Substitutions in a minibinder against dTDP-4-dehydrorhamnose 3,5-epimerase

The target is dTDP-4-dehydrorhamnose 3,5-epimerase from Rhabditida.

Target sequence: MSQQKRVKTAIKSVEEFPDLKIISKKIFHDNRGYFVETYNEAEWSEELNFRKDFKQDNHSFSFHGVLRGLHSQPGMGKLVSVISGEIFDVAVDIRPESATYGQWHSVILNEMNGDSLWIPDGFAHGFQCLSKTGAHVTYKCTAIYNPETEFGEGIVLLVRVFQS

Starting binder: MSDFPSKRTNIEDLSAEELKEILKIGEEDSNKSFAEAYKLLKKSGLDKKDSPEYKNFMKMKKLQIKIFEDLKEALKKKEKEKQ

The two are predicted to dock like this:
Amino acid sequence: MSQQKRVKTAIKSVEEFPDLKIISKKIFHDNRGYFVETYNEAEWSEELNFRKDFKQDNHSFSFHGVLRGLHSQPGMGKLVSVISGEIFDVAVDIRPESATYGQWHSVILNEMNGDSLWIPDGFAHGFQCLSKTGAHVTYKCTAIYNPETEFGEGIVLLVRVFQS
Amino acid sequence: MSDFPSKRTNIEDLSAEELKEILKIGEEDSNKSFAEAYKLLKKSGLDKKDSPEYKNFMKMKKLQIKIFEDLKEALKKKEKEKQ
């Protein structure tokens, strides 16, 4: 099959929120299934404007209709991807001095479109599972979860609710 | 691959029926989650107006409500376009 051919991932800024990035990954299909690069530091790091490395990877499964979020932790960016299923993914601008404070952007992420959403520090994140079979969601985070650093933004309480 | 309508990328790609469903389930789930969060806030003694935890609870609640209100407007618009 075409494993010899390397196809670059497309990364685009969201027009209304230039710091949000949509990553359109290339999926290589053949008679065995498919292959997709889900992160490539050498290709993606400049476009995602990293000041920090990814420190913690998480995986969640959500049943159909489950809503998770909104969450935020100061200093934490997130690269959100769907391994299986489909989600309605949302980022809300909570930067105090932003002209777009309180405004939000959404994307549909699923395994078939291959899209990921980069959500930098200063945005709250949430999603709702659209797929009837549930959704497997992965997050690459630029900080380790820390309930004490969430104290100033109050996100600790929302994380505690999910942990209950 | 899956039989999902997988090429869709935007909220405008959702049908009116899908928007109705996610609003119904999402509001019920969100209301329950915020009620449970408030119980924890109160149990911890953090339900004071000056506490950062209470301020952020109210901020996140208001933002989530705004998202639902905007989705309801999108649904209303889709229903008008259908006739």

All structures and binding outcomes here are computed predictions, not laboratory measurements.

What happens to predicted binding if we change the binder's isoleucine 22 to leucine, aspartate 29 to serine, phenylalanine 34 to tyrosine and leucine 40 to glutamate? All sit in the first helix. Ile22 contacts target Gln128 and Leu130, Asp29 hydrogen-bonds to target Leu67's backbone, Phe34 has no steady partner, and Leu40 grazes target Leu157 and Val161.

Result: It improves, and this variant becomes the current lead. Leu22 and Ser29 keep the old contacts. Tyr34 hydrogen-bonds to target Leu70's backbone and, with binder Ser33 and Ala37, engages target Glu153, while Glu40 rests against target Leu157. The broader contact may explain the gain, though no substitution is isolated.

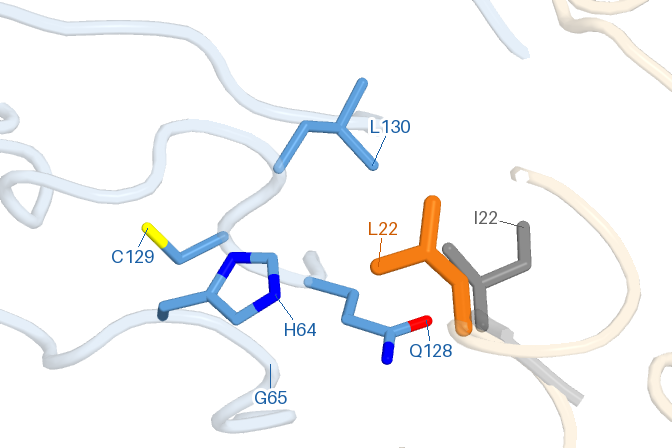
Isoleucine 22 to leucine near target Gln128 and Leu130, with the old side chain gray, the new one orange and target residues blue. Only one of the repeated predictions is pictured each time, with dashes for its possible hydrogen bonds; some don't hold up in repeat predictions, and the text doesn't count them.

What are arginine 8 to histidine, isoleucine 11 to glutamine, glutamate 40 to isoleucine and asparagine 56 to phenylalanine likely to do to binding? In the binder's opening loop, Arg8 forms a salt bridge with target Glu86 and touches Ile108 and Asn113, while Ile11 meets target Phe88. Glu40 touches target Leu157, and Asn56, in the second helix, target Phe151.

Result: They are predicted to diminish it greatly. The binder shifts, with His8 hydrogen-bonding to target Glu86, and Gln11 and Phe56 reaching target Trp104 and Ser72. Mostly uncharged histidine is probably a poor replacement for arginine beside a glutamate.

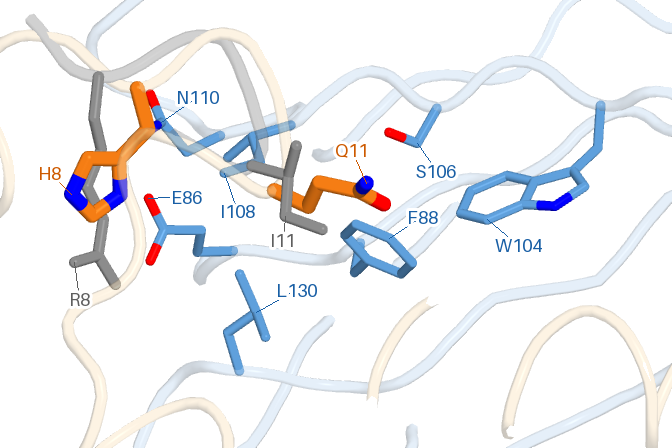
Arginine 8 to histidine and isoleucine 11 to glutamine, near target Glu86, Phe88 and Trp104.

Briefly: phenylalanine 4 to tryptophan, asparagine 10 to aspartate, aspartate 70 to phenylalanine, and predicted binding? In the loop, Phe4 touches target Gly85 and Met112, and Asn10 grazes target Ile108. In the second helix, Asp70 hydrogen-bonds to target Trp104.

Result: The combination impairs it severely. Trp4 meets target His29, Tyr34 and Met112. Phe70 still touches target Trp104 but loses the hydrogen bond, and binder Leu71 loses contact with that ring. Either site could be responsible.

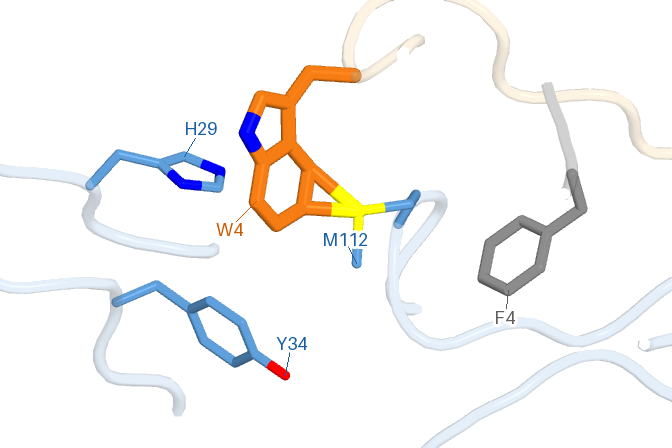
Phenylalanine 4 to tryptophan near target His29, Tyr34 and Met112, with the old binder overlaid on the new pose.

True or false: aspartate 3 to asparagine, serine 6 to alanine, arginine 8 to lysine and leucine 22 to lysine would boost predicted affinity. Asp3 and Ser6 make little or no contact, Arg8 pairs with target Glu86, and Leu22 meets target Gln128 and Leu130.

Result: False; predicted affinity falls sharply. Lys8 loses the salt bridge despite its charge, and Lys22 keeps only target Leu130. Arginine's reach and forked tip may matter as well as its charge.

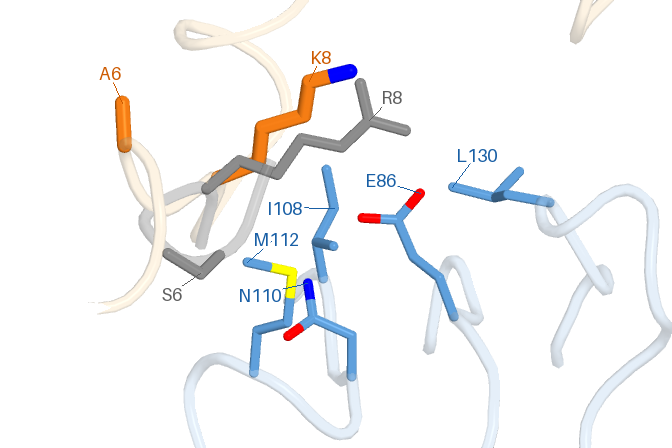
Arginine 8 to lysine and serine 6 to alanine, near target Glu86, Ile108 and Asn110.

Which direction does predicted binding move with arginine 8 to glutamine, threonine 9 to isoleucine, leucine 22 to methionine and asparagine 56 to threonine? Their main target partners are, respectively, Glu86, the Ile108 backbone, Gln128 with Leu130, and Phe151.

Result: Steeply downward. The pose shifts, and Gln8 moves to target Ile22 and His105. The other three positions keep their partners, making the missing salt bridge the likeliest cause.

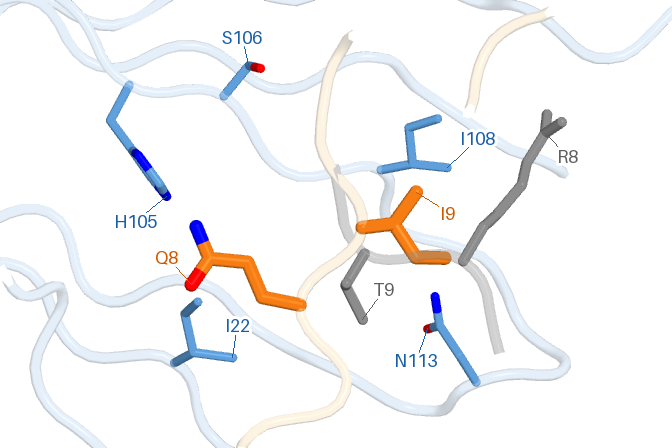
Arginine 8 to glutamine and threonine 9 to isoleucine near target Ile22, His105 and Ile108, with the old binder overlaid on the new pose.

Do phenylalanine 4 to leucine, arginine 8 to leucine and glutamate 53 to valine reduce how well the binder holds on? Phe4 touches target Gly85 and Met112, Arg8 pairs with target Glu86, and Glu53, in the second helix, brushes target Val156.

Result: Yes, the predicted hold is much reduced. Val53 finds target Ile155 in a shifted pose, but neither leucine makes steady contact, and binder Thr9 and Leu14 lose their links to target Ile108. The loop appears to lose its anchoring.

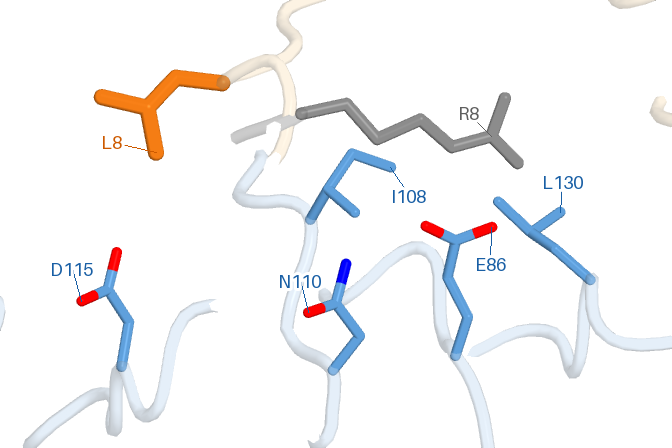
Arginine 8 to leucine, near target Glu86 and Ile108.

What happens to predicted binding with aspartate 3 to glycine, serine 6 to lysine and glutamate 53 to lysine? Asp3 has no steady partner, Ser6 grazes the target around Met112, and Glu53 brushes target Val156.

Result: It is roughly unchanged, so the current lead stays. Lys53 hydrogen-bonds to target Pro147's backbone, while Gly3 and Lys6 make no lasting contact. These positions seem peripheral in this pose.

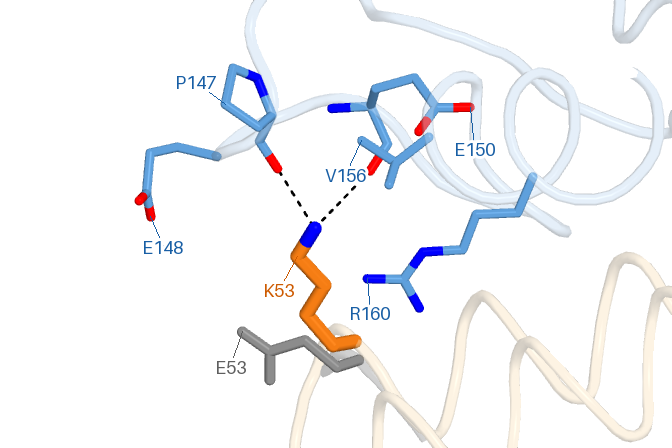
Glutamate 53 to lysine, near target Pro147 and Val156.

What are phenylalanine 4 to tryptophan, leucine 41 to histidine, phenylalanine 57 to leucine and phenylalanine 68 to glutamate likely to do to binding? Phe4 touches target Gly85 and Met112. On the helices, Leu41 lacks a partner, Phe57 grazes target Gly152, and Phe68 lies against target Leu67.

Result: They are expected to diminish it greatly. Trp4 meets target Tyr34, Glu111 and Met112, while the others make no steady contact. Binder Ser29 also loses its hydrogen bond to target Leu67, a hydrophobic residue that probably suits phenylalanine better than charged glutamate.

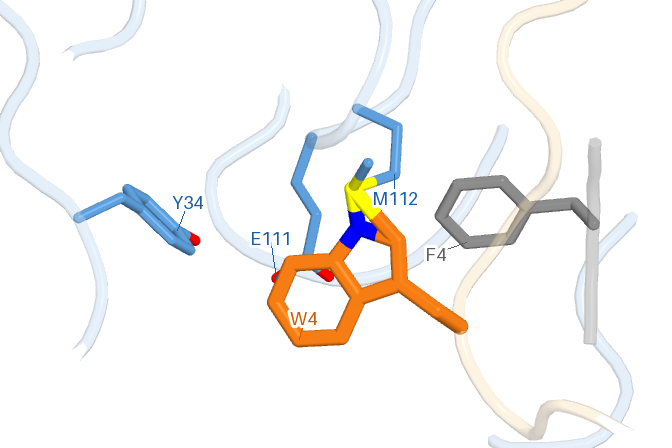
Phenylalanine 4 to tryptophan near target Tyr34, Glu111 and Met112, with the old binder overlaid on the new pose.

Briefly: isoleucine 25 to valine, glutamate 53 to aspartate, leucine 71 to phenylalanine, and predicted binding? Ile25 touches target Gly65, Glu53 brushes target Val156, and Leu71, in the second helix, meets target Phe88 and Trp104.

Result: The set impairs it badly. Val25 keeps its contact, Asp53 has none, and Phe71 retains only target Phe88. A rigid ring may fit these two aromatics less well than leucine.

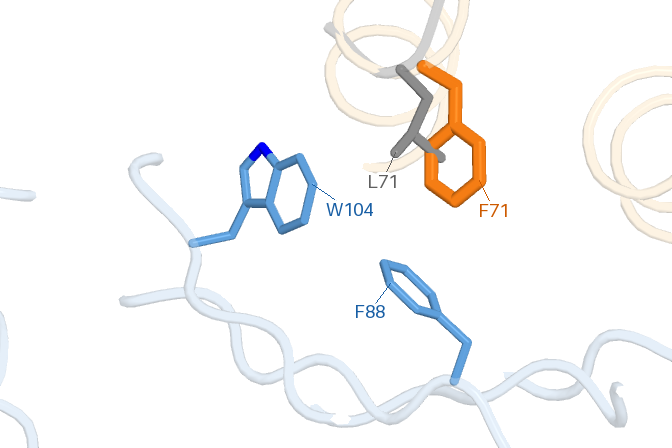
Leucine 71 to phenylalanine, near target Phe88 and Trp104.

True or false: arginine 8 to isoleucine, glutamate 21 to valine, leucine 41 to tryptophan and asparagine 56 to leucine would boost predicted affinity. Arg8 pairs with target Glu86, Glu21 in the first helix hydrogen-bonds to target His64, Leu41 lacks a partner, and Asn56 touches target Phe151.

Result: False; predicted affinity drops steeply. The binder cannot be placed reliably, so its new contacts are unknown. Removing two polar anchors is a plausible cause.

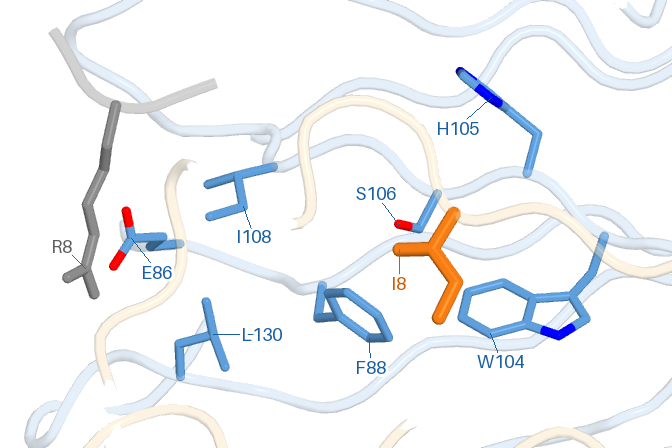
Arginine 8 to isoleucine near target Glu86 and Ile108, with the variant overlaid on the earlier pose.

Which direction does predicted binding move with isoleucine 25 to aspartate, lysine 39 to arginine and asparagine 56 to tyrosine? In the first helix, Ile25 touches target Gly65 and Lys39 has no steady partner. Asn56 meets target Phe151.

Result: Upward, and all three substitutions join the current lead. Asp25 keeps its contact, and Arg39 makes none. Tyr56 hydrogen-bonds to target Ser72's backbone and rests against Ile155. Binder Ser29 gains packing with target Val66 and Leu67, while binder Ser33 and Tyr34 lose hydrogen bonds and now meet target Phe162. Tyrosine's ring and hydroxyl may help by spanning two target segments, but its effect is not isolated.

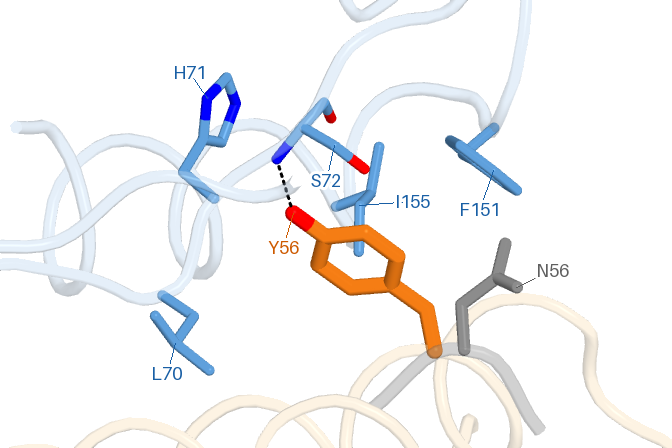
Asparagine 56 to tyrosine, near target Ser72, Phe151 and Ile155.

Do tyrosine 34 to methionine, leucine 46 to aspartate, phenylalanine 68 to glutamine and leucine 71 to valine loosen the binder's hold? Tyr34 touches target Phe162, and Leu46, between the helices, target Gly154. Phe68 meets target Leu67, and Leu71 target Phe88 and Trp104.

Result: Yes, the modelled hold is far weaker. Of the four, only Val71 keeps a contact, with target Trp104. Smaller or more polar side chains probably leave the hydrophobic surface poorly covered.

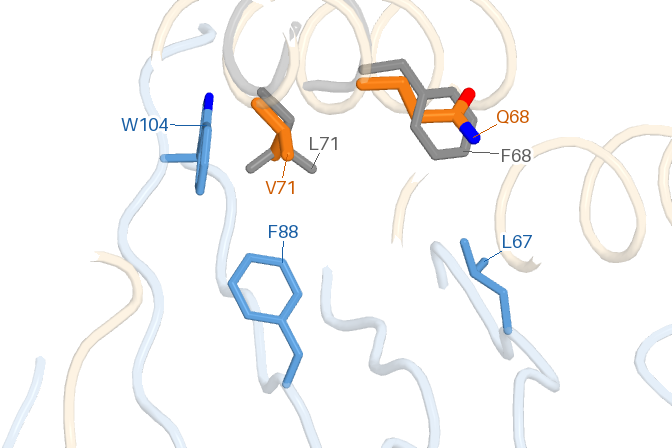
Leucine 71 to valine and phenylalanine 68 to glutamine, near target Leu67, Phe88 and Trp104.

What happens to predicted binding with serine 29 to glycine, glutamate 53 to phenylalanine and isoleucine 67 to phenylalanine? Ser29 meets target Val66 and Leu67, Glu53 now touches target Ile155, and Ile67, in the second helix, lies against target Leu70 and Trp104.

Result: It gets much weaker, and no trustworthy pose emerges to explain why. Glycine might destabilize the helix, or the added rings might crowd the interface.

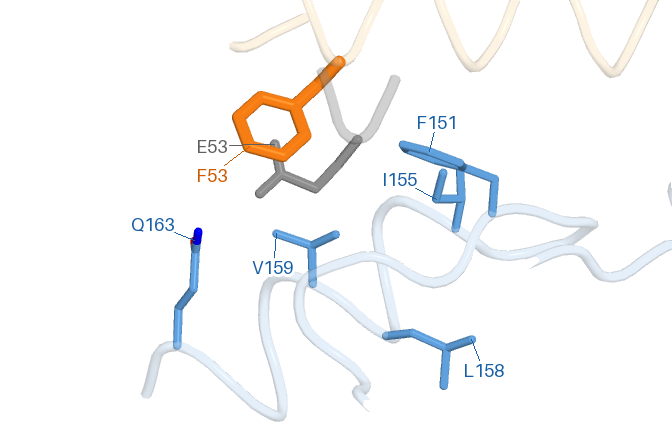
Glutamate 53 to phenylalanine, near target Phe151, Ile155 and Leu158.

What are serine 29 to alanine, tyrosine 34 to alanine, leucine 41 to alanine and leucine 63 to isoleucine likely to do to binding? These helical residues touch, respectively, target Val66 with Leu67, Phe162, Leu158 and Val92.

Result: They are predicted to diminish it sharply. The binder shifts, and although Ile63 touches target Val92 and Gly102, the alanines make little or no contact. They are probably too small to keep the first helix seated.

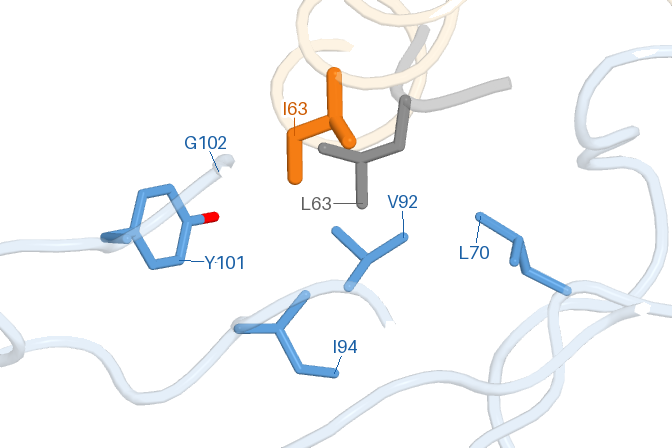
Leucine 63 to isoleucine, near target Val92 and Gly102.

Briefly: leucine 14 to phenylalanine, alanine 37 to tyrosine, glutamate 40 to valine, isoleucine 67 to leucine, and predicted binding? Loop residue Leu14 touches target Ile108. The others meet, respectively, target Phe162, Leu157, and Leu70 with Trp104.

Result: The set impairs it. Phe14 adds target Leu130, Tyr37 moves to target Leu158, Val40 loses contact, and Leu67 trades target Leu70 for Val90. The altered shapes may fit less well, but the contacts single out no cause.

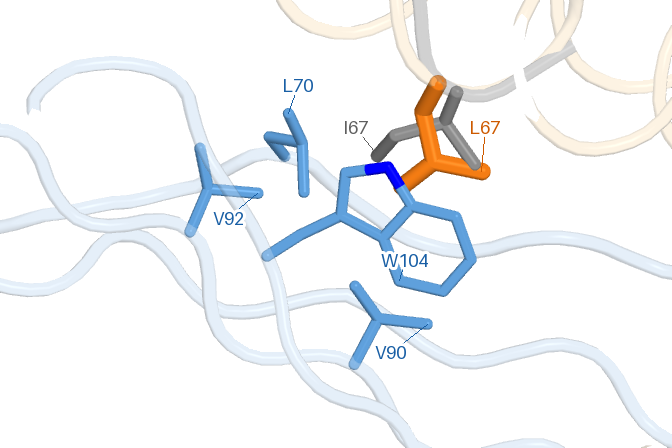
Isoleucine 67 to leucine, near target Leu70, Val90 and Trp104.

True or false: threonine 9 to tryptophan, asparagine 10 to isoleucine and tyrosine 34 to isoleucine would boost predicted affinity. Thr9 shares a backbone hydrogen bond with target Ile108 and touches Asn113, Asn10 grazes target Ile108, and Tyr34 meets target Phe162.

Result: False; predicted affinity falls greatly. Trp9 and Ile10 preserve the old contacts, but Ile34 loses its partner, as do binder Leu41, Glu53 and Lys59. The ring at position 34 may help seat the helices.

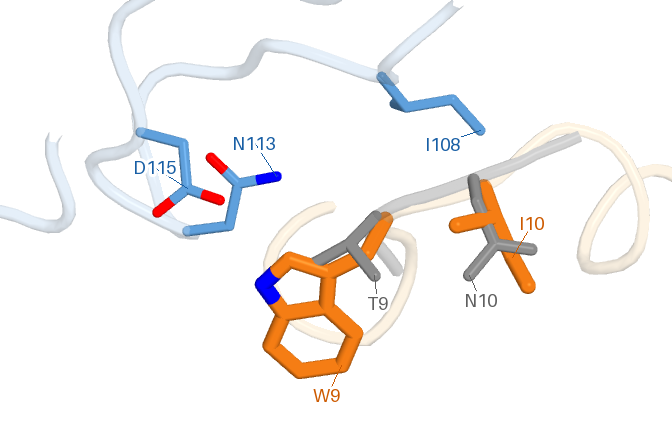
Threonine 9 to tryptophan and asparagine 10 to isoleucine, near target Ile108 and Asn113.

Which direction does predicted binding move with methionine 1 to phenylalanine, aspartate 25 to asparagine, glutamate 53 to methionine and glutamine 64 to phenylalanine? Met1, at the chain's tip, touches target Met112, and the three helical residues touch target Gly65, Ile155 and Leu67, respectively.

Result: Far downward. Phe1 loses contact, Asn25 and Phe64 keep theirs, and Met53 adds target Phe151 and Leu158. Binder Tyr34 regains its hydrogen bond to target Leu70, but the first helix loses contacts with target Val161 and Phe162, which may outweigh the gains.

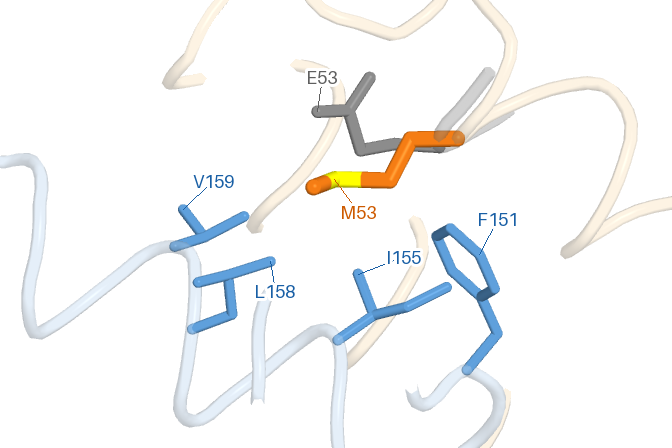
Glutamate 53 to methionine, near target Phe151, Ile155 and Leu158.

The best design combines isoleucine 22 to leucine, isoleucine 25 to aspartate, aspartate 29 to serine, phenylalanine 34 to tyrosine, lysine 39 to arginine, leucine 40 to glutamate and asparagine 56 to tyrosine. It is predicted to bind far better than the start, with a confidently modelled interface.

Final binder: MSDFPSKRTNIEDLSAEELKELLKDGEESSNKSYAEAYRELKKSGLDKKDSPEYKYFMKMKKLQIKIFEDLKEALKKKEKEKQ

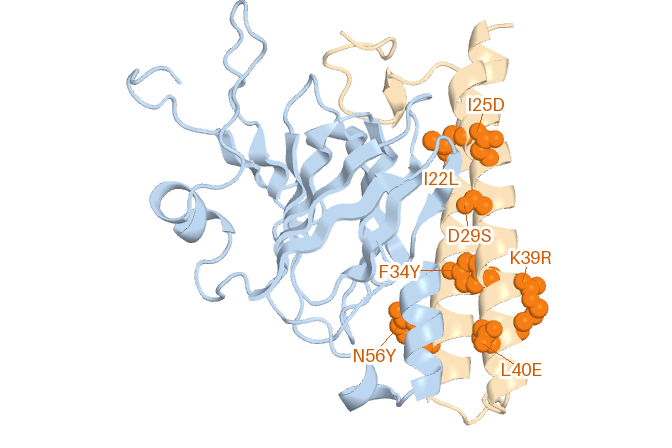
The final complex, with the target pale blue, the binder pale orange and side chains that differ from the start as orange spheres.

In the binder's opening loop, the predictions favor Arg8 paired with target Glu86, supported by Phe4 against target Met112 and Thr9's backbone bond to target Ile108. In the first helix, they favor Leu22 against target Leu130, small polar Ser29 at target Leu67's backbone, and aromatic Tyr34 against target Phe162. In the second, they favor Tyr56 between target Ser72 and Ile155, hydrophobic Ile67, Phe68 and Leu71 over target Leu67, Leu70, Phe88 and Trp104, and Asp70 hydrogen-bonded to that tryptophan.

The predictions disfavor variants that replace binder Arg8, even with lysine, remove the rings at 34 or 68, trim Ser29, or reshape positions 4, 67 or 71. Extra hydrophobic bulk does not reliably make up for lost anchors. Because the substitutions come in groups, each preference remains an inference, firmest where it recurs, as with Arg8.